User: What is the starting design, and how does it sit on its target?

Reply: It is a nanobody against YtrA, an HTH-type transcriptional repressor from Caproiciproducens sp. NJN-50. Every structure and binding outcome here is computed, not measured.

Target: MDIIIRSSGGPIYEQIVTQVRQAVLRGELKAGDPLPSMRALASDLRVSVITTKRAYEELEREGIVESMVGRGSFITGRDPGHLRDEGLRQVRAAAENAVDTARRYGIEETVMLEIVREIYGGMDNE

Starting binder: QVQLVESGGGLVQPGGSLRLSCAASGFTFSRSAMNWYRQVPGQGLEWVTSISYDGDTDYADSVKGRFTVSRDNPKSTVSLQMNSLKPEDTGVYYCMAMDEFSRGPDHWGQGTQVTVSS

Computed backbone of the complex, before any changes:
Amino acid sequence: MDIIIRSSGGPIYEQIVTQVRQAVLRGELKAGDPLPSMRALASDLRVSVITTKRAYEELEREGIVESMVGRGSFITGRDPGHLRDEGLRQVRAAAENAVDTARRYGIEETVMLEIVREIYGGMDNE
Amino acid sequence: QVQLVESGGGLVQPGGSLRLSCAASGFTFSRSAMNWYRQVPGQGLEWVTSISYDGDTDYADSVKGRFTVSRDNPKSTVSLQMNSLKPEDTGVYYCMAMDEFSRGPDHWGQGTQVTVSS
């Protein structure tokens, strides 16, 4: 499992959660796949164990990971389609808010699309 | 220069209480996990408890229900309240810090002695 920690990426536990979620959505991690222990991951990433504990708790809360006493943590058997659907719902809500703001200030659709393209372009430089 | 200074150790009878403190400087305390470890005579270094940058806690089984960790970010201190002390809790207690927002080295204090004896 290839986790990359960036100094500008916010709390390390959030960076771990995001990358595991993305790996599941891309099919790189599949149902039943084992995750390293919290201690092993902390050692590999050179981060505090409480950081990896927090990440695994969040993944469990999101339904991405299941933990079994004496057996460790595993990718859940649930279909990842729910993760994609939830992501699309959030993007739609944010877009609705952005369009509402644009209409209040008379900003045309073509300008909005240019803004979206610029935002994506800025992310490619990261 | 990073400094962690533990205080509050001493001699106490079984069943007694002590409160340890760790004063931190030279790094961003509010972004760091704070940890307590102990060196028990004849044994290796043992993890005792941790508190995350935002206050989540974890404890070794041997101290759960007896020890409470807390942090005071404005004062850059972490405290360990130790109740119902046993002779097995005797050791040198060390404070340790690790950043939770970027990778970096662990930072250690010099330790404070706790002795639980009749």

Numbering runs sequentially along each chain, without an antibody scheme. In the binder's CDR2, S50 and S52 rest against target I50, while D54 and D58 form salt bridges with target R54 and K53. Binder D56 lies near the like-charged target E57. In CDR3, M98 lies against target V47 and S48, E100 pairs backbones with target I12, and F101 covers target G10 and P11.

User: Tell me plainly whether S102H+G104N helps or harms binding.

Reply: It harms predicted binding badly. Binder S102 rests on target S7 and G104 grazes target R46, but the candidate has no reliable placement. Larger residues may crowd this loop, or it may need glycine's flexibility.

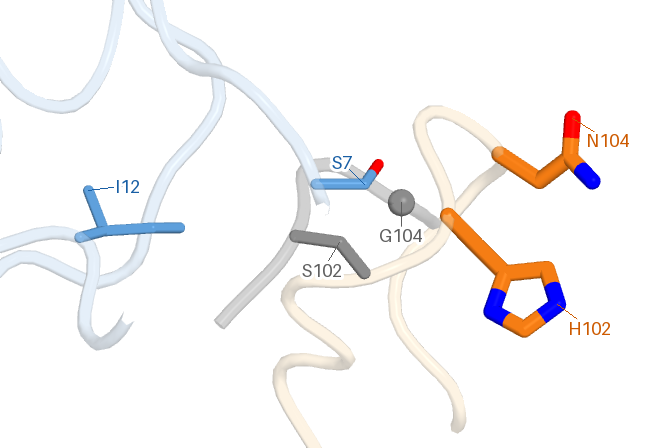
S102H+G104N overlaid on the earlier pose near target S7 and I12, with old side chains gray, new ones orange and target residues blue. Throughout, dashed lines are the polar contacts of just the one model drawn; the text goes by what most predictions agree on, which may be fewer bonds.

User: Is N35T+M98V better, worse or the same?

Reply: Better, by prediction, so it becomes the template, the design that further mutations build on. Binder N35 only brushes target S48, whereas T35 meets target I50. V98 keeps methionine's contact with target S48 and trades V47 for I50. These short, branched side chains plausibly suit that hydrophobic residue.

The pose also shifts. Binder W47 reaches target K53, S52 and D56 engage target R54, and D56 leaves target E57, although S50 and S52 lose their packing on target I50.

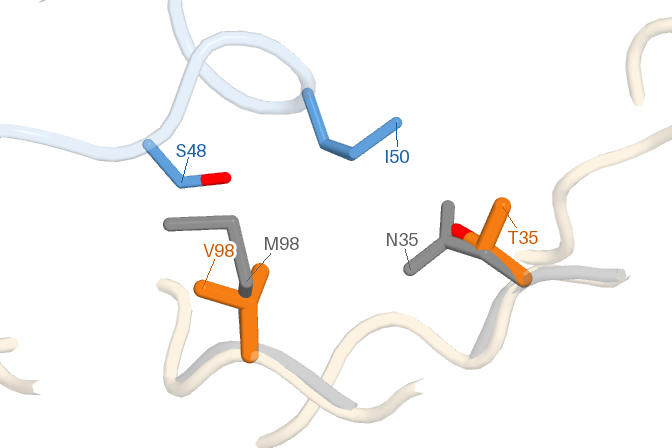
N35T+M98V near target S48 and I50, with the old binder overlaid on the new pose.

User: Would T35N+D56E+V98F+R103D tighten or loosen the grip?

Reply: Loosen it greatly, the predictions say. N35 hardly reaches target I50, and E56 gives up aspartate's salt bridge to target R54. F98 keeps valine's partners, but D103 loses arginine's contacts with target I5 and L45. Binder D106 also loses its hydrogen bond to target S48, so the damage looks widespread.

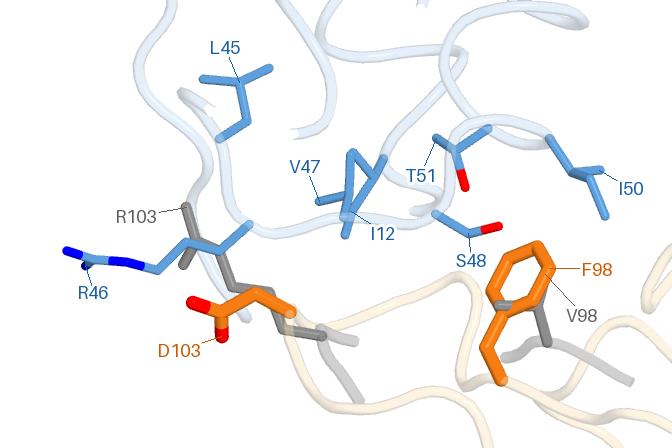
V98F and R103D near target R46, S48 and I50.

User: Would S52Q+R103Y make a stronger or weaker candidate?

Reply: Much weaker, in the model. The template's S52 hydrogen-bonds to target R54, and its R103 to the backbone of target L45. No dependable pose emerges, so neither mutation can be singled out.

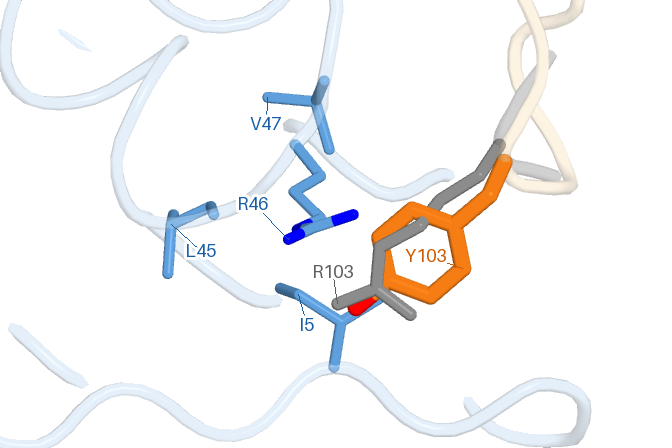
R103Y near target I5, L45 and R46.

User: Does S52D+D56T+D58L+D106P help or harm?

Reply: It is predicted to do considerable harm. D52 gains a salt bridge to target R54, while T56 trades one for a hydrogen bond. L58 lies against target K53 and E57, giving up the bridge to K53. P106 cannot keep aspartate's hydrogen bond to target S48, and binder M96 and V98 leave target I50. These losses may outweigh the new contacts.

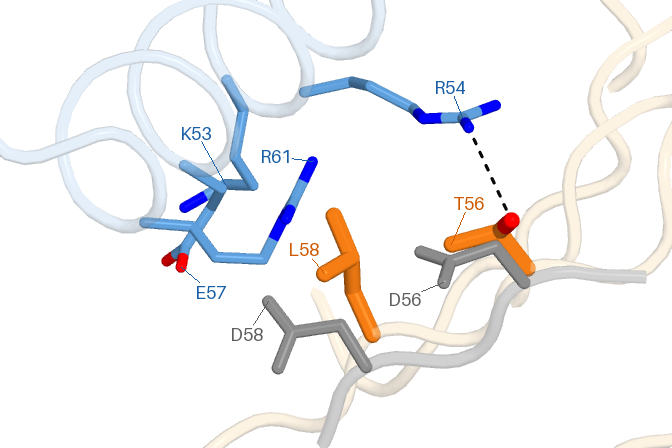
D56T and D58L near target K53, R54 and E57.

User: How does S50I+F101I compare with the template?

Reply: It is predicted to be far worse. Binder S50 skims target I50 and F101 covers target G10 and P11, but the candidate finds no convincing pose. Isoleucine may crowd the first site or fit the second less well than a flat ring.

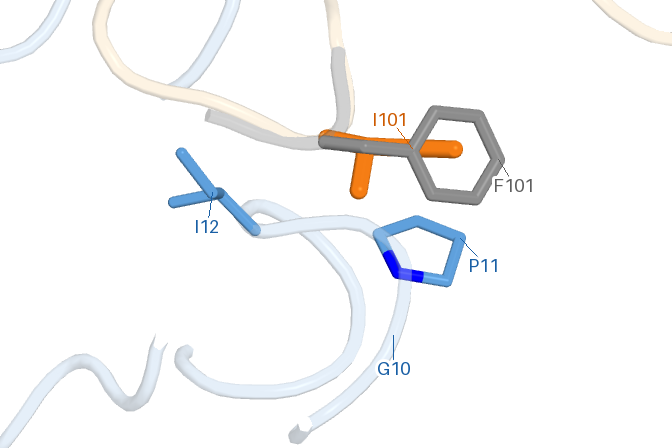
F101I overlaid on the earlier pose near target G10, P11 and I12.

User: Would A33M+D56Q tighten or loosen the hold?

Reply: The modelled hold loosens sharply. Binder A33 sits at the edge of target I50, where methionine may not fit, and Q56 lacks the charge for aspartate's bridge to target R54. With the placement uncertain, both explanations are tentative.

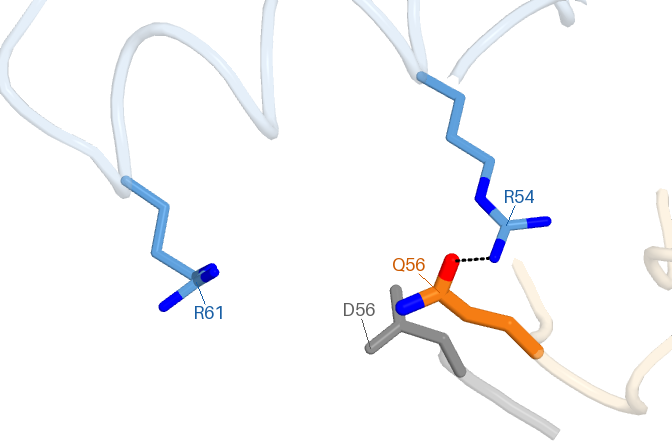
D56Q near target R54 and R61.

User: Is S52D+D106Q stronger or weaker?

Reply: Far weaker, as computed. D52 turns serine's hydrogen bond with target R54 into a salt bridge, but Q106 drops the bond to target S48. That suggests D106 matters, though D52 could also be unfavorable.

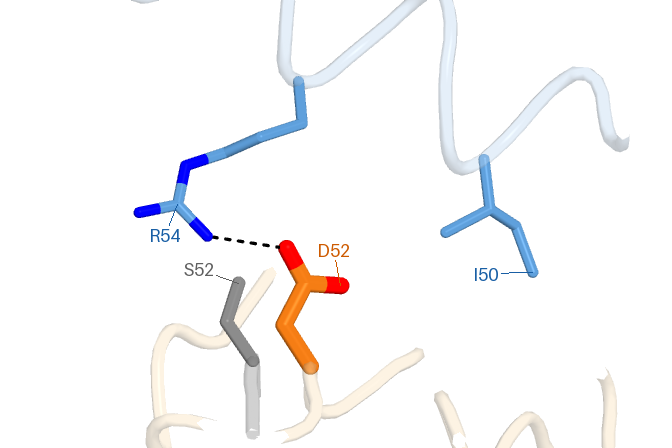
S52D near target I50 and R54.

User: Plainly, does D56E+D106G help or harm?

Reply: It harms predicted binding severely. The longer E56 bridges to target R61 instead of R54, and G106 has no side chain to offer target S48. Binder M96 and V98 also leave target I50, so CDR3 may be less well anchored.

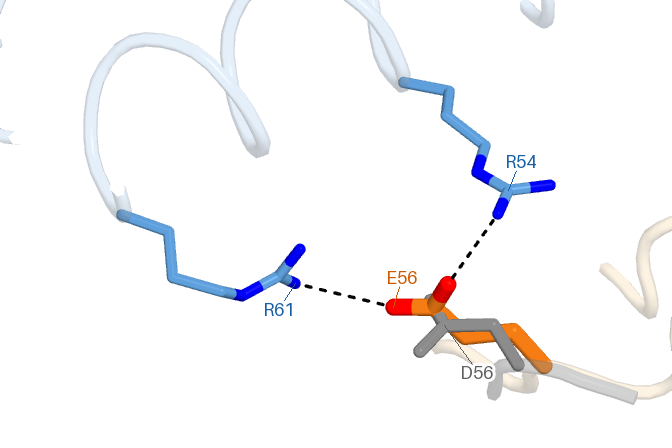
D56E near target R54 and R61.

User: Is T35S+S50R+D58Y+F101Y better, worse or the same?

Reply: Much worse, by prediction, with no trustworthy pose. The mutations remove T35's methyl group beside target I50, put a long, charged residue at binder position 50, remove the bridge to target K53 and add a hydroxyl to the ring over target P11. Any could contribute.

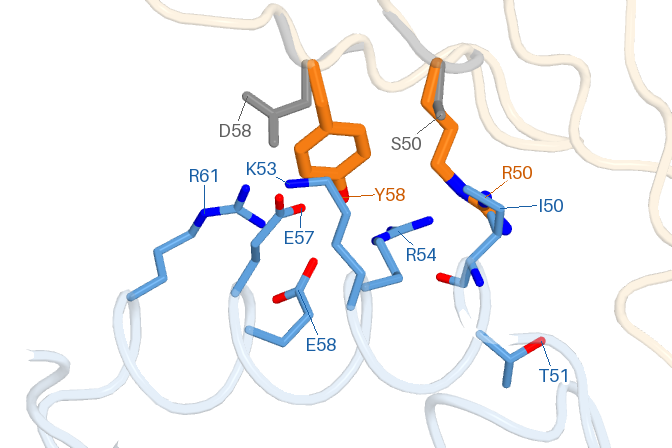
S50R and D58Y overlaid on the earlier pose near target I50, K53, R54 and E57.

User: Would S50H+D54Y tighten or loosen the grip?

Reply: It is expected to loosen it greatly, and the pose is unresolved. Tyrosine cannot reproduce D54's salt bridge with target R54, while histidine again adds bulk where serine just reaches target I50.

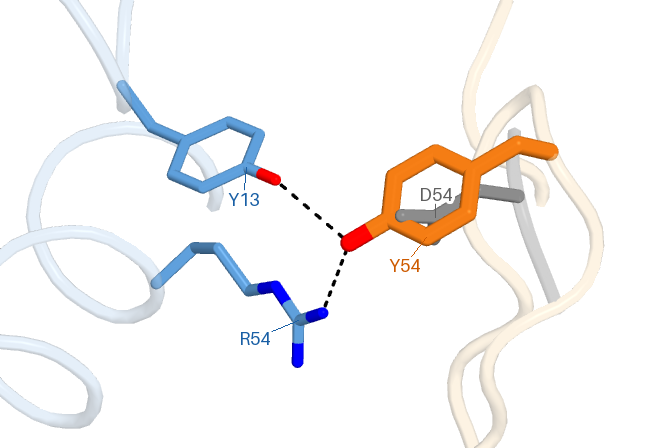
D54Y near target Y13 and R54.

User: Would R103K+D106G be stronger or weaker?

Reply: Much weaker in the predictions, with no settled placement. Lysine keeps the charge but may not copy arginine's contacts with target I5, L45 and R46. Glycine again removes the side chain that bonds to target S48.

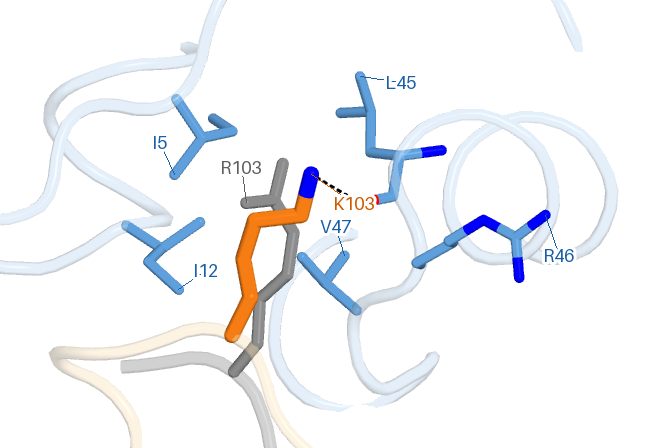
R103K near target I5, L45 and R46.

User: Does S102E+R103D help or harm?

Reply: The predicted harm is large. In the template, S102 grazes target I12 and R103 bonds to the backbone of target L45. Adjacent acids might disturb this loop, but without a credible pose the contacts cannot explain the result.

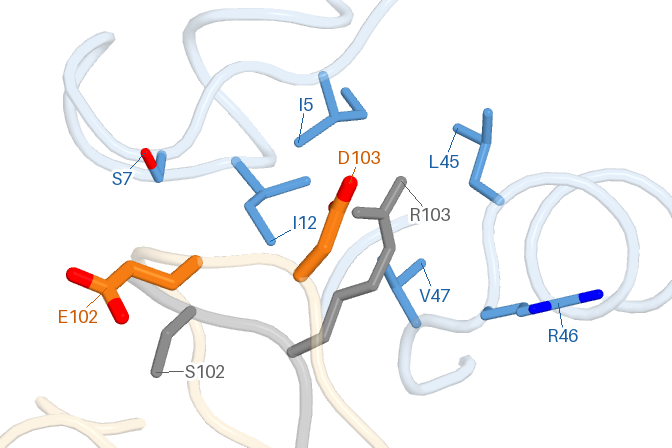
S102E+R103D near target S7, I12, L45 and R46.

User: Is S52Q+D56Y better, worse or the same?

Reply: About the same, as modelled, so the template stays. Q52 keeps the hydrogen bond to target R54 and adds packing there and on target I50. Y56 still lies against R54, exchanging the salt bridge for a hydrogen bond to target E57. Binder M96 and V98 leave target I50 and R103 leaves target I5, perhaps cancelling the gains. Position 56 apparently need not be acidic.

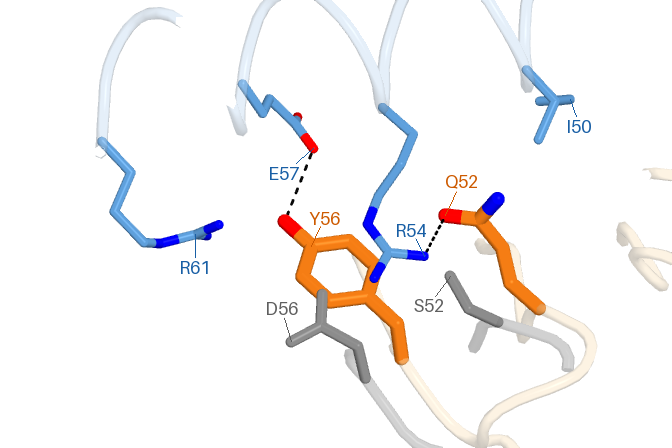
S52Q+D56Y near target I50, R54 and E57.

User: Would R103F+D106Y tighten or loosen the hold?

Reply: Loosen it markedly, by prediction. Bulky rings replace side chains that hydrogen-bond to target L45 and S48. They may fit these polar sites poorly, though no reliable pose shows how.

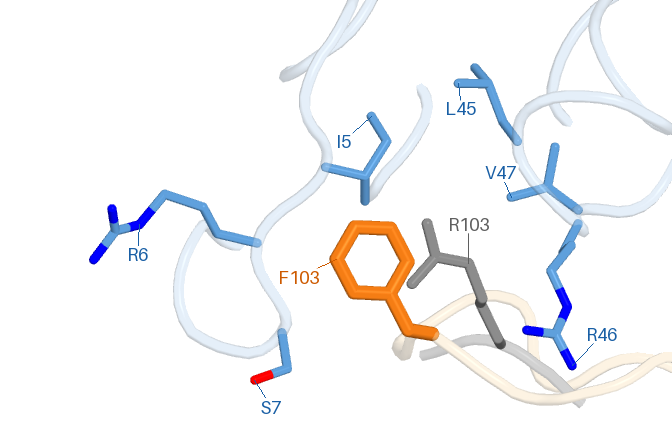
R103F near target I5, L45 and R46.

User: Is V98Y+F101L stronger or weaker?

Reply: Far weaker, as computed, and its position is uncertain. Tyrosine may be too large for valine's spot against target S48 and I50, while leucine removes the ring over target G10 and P11.

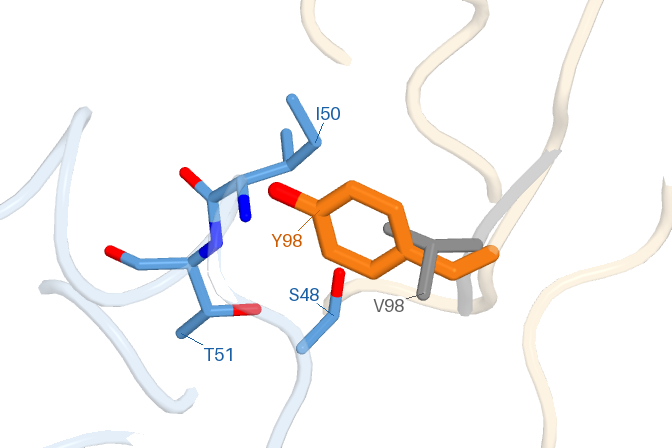
V98Y overlaid on the earlier pose near target S48, I50 and T51.

User: Tell me plainly whether S52F+D56E+S102D+R103S helps or harms.

Reply: It helps predicted binding and becomes the template. F52 replaces serine's hydrogen bond with packing against target I50 and R54, and a ring suits both isoleucine and arginine's flat face. Elsewhere contact thins: E56 loses the bridge to target R54, D102 only brushes target S7 and I12, S103 gives up arginine's firmer contacts, and V98 leaves target I50. F52 is a plausible source of the gain, but no candidate isolates it. R103 is evidently replaceable in this setting.

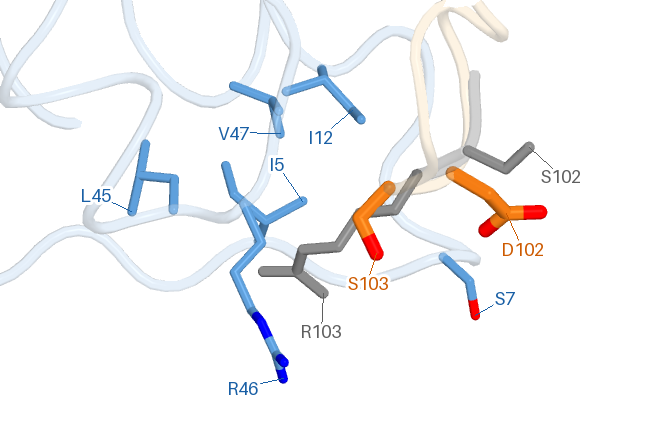
S102D and R103S near target S7, I12, L45 and R46.

User: Is D58M+P105D better, worse or the same?

Reply: Better, by prediction, and both mutations are kept. Binder D58 bridges to target K53 but sits near the like-charged E57. M58 removes that repulsion and lies along target K53, R54 and E57, whose carbon stems suit a flexible, nonpolar side chain. Binder E56 now rests on R54 too. Neither proline nor aspartate at 105 touches the target steadily, so any contribution there is probably indirect.

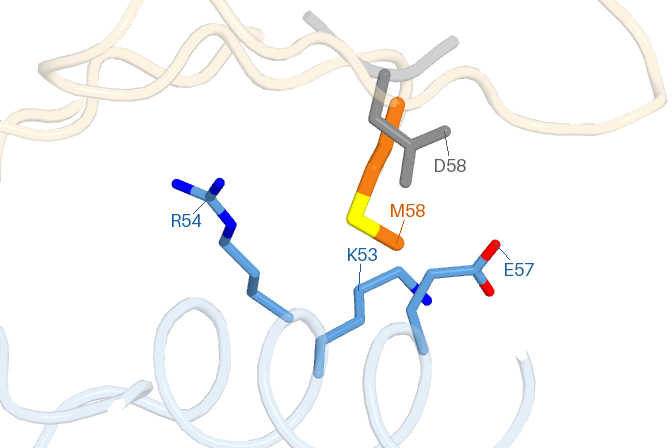
D58M near target K53, R54 and E57.

User: Which design comes out best overall?

Reply: The one carrying N35T+S52F+D56E+D58M+M98V+S102D+R103S+P105D. Its predicted binding is far better than the starting design's, and its modelled interface is confident.

Final binder: QVQLVESGGGLVQPGGSLRLSCAASGFTFSRSAMTWYRQVPGQGLEWVTSIFYDGETMYADSVKGRFTVSRDNPKSTVSLQMNSLKPEDTGVYYCMAVDEFDSGDDHWGQGTQVTVSS

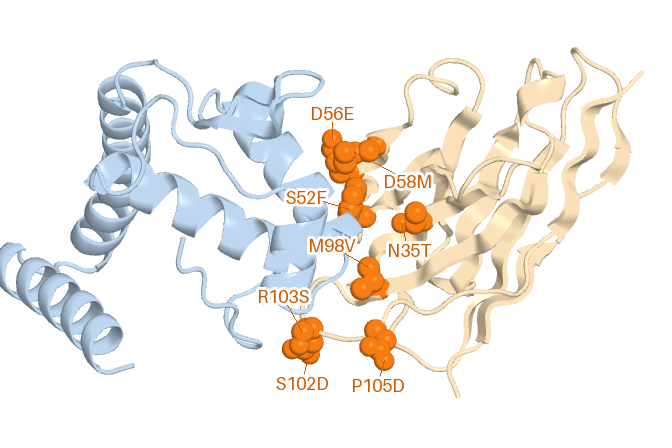
The final complex, with the target pale blue, the binder pale orange and side chains differing from the start as orange spheres.

User: What does this target want from a binder?

Reply: The predictions favor nonpolar packing along the target helix bearing I50, K53, R54 and E57, from a small, branched T35, aromatic W47 and F52, and a flexible M58. Acidic binder residues add salt bridges: D54 and E100 to target R54, and E56 to target R61.

On the neighboring target loop, they favor a compact V98 against S48, with D106 hydrogen-bonding to that serine. Near the target's N-terminus, binder Y53 and F101 lay rings on P11, and E100 pairs backbones with I12.

They caution against enlarging binder S50, replacing F101 or D106, and placing a ring at 98 or 103. Every candidate with such a mutation fares far worse in the predictions, though each carries other mutations too, so these warnings remain inferences.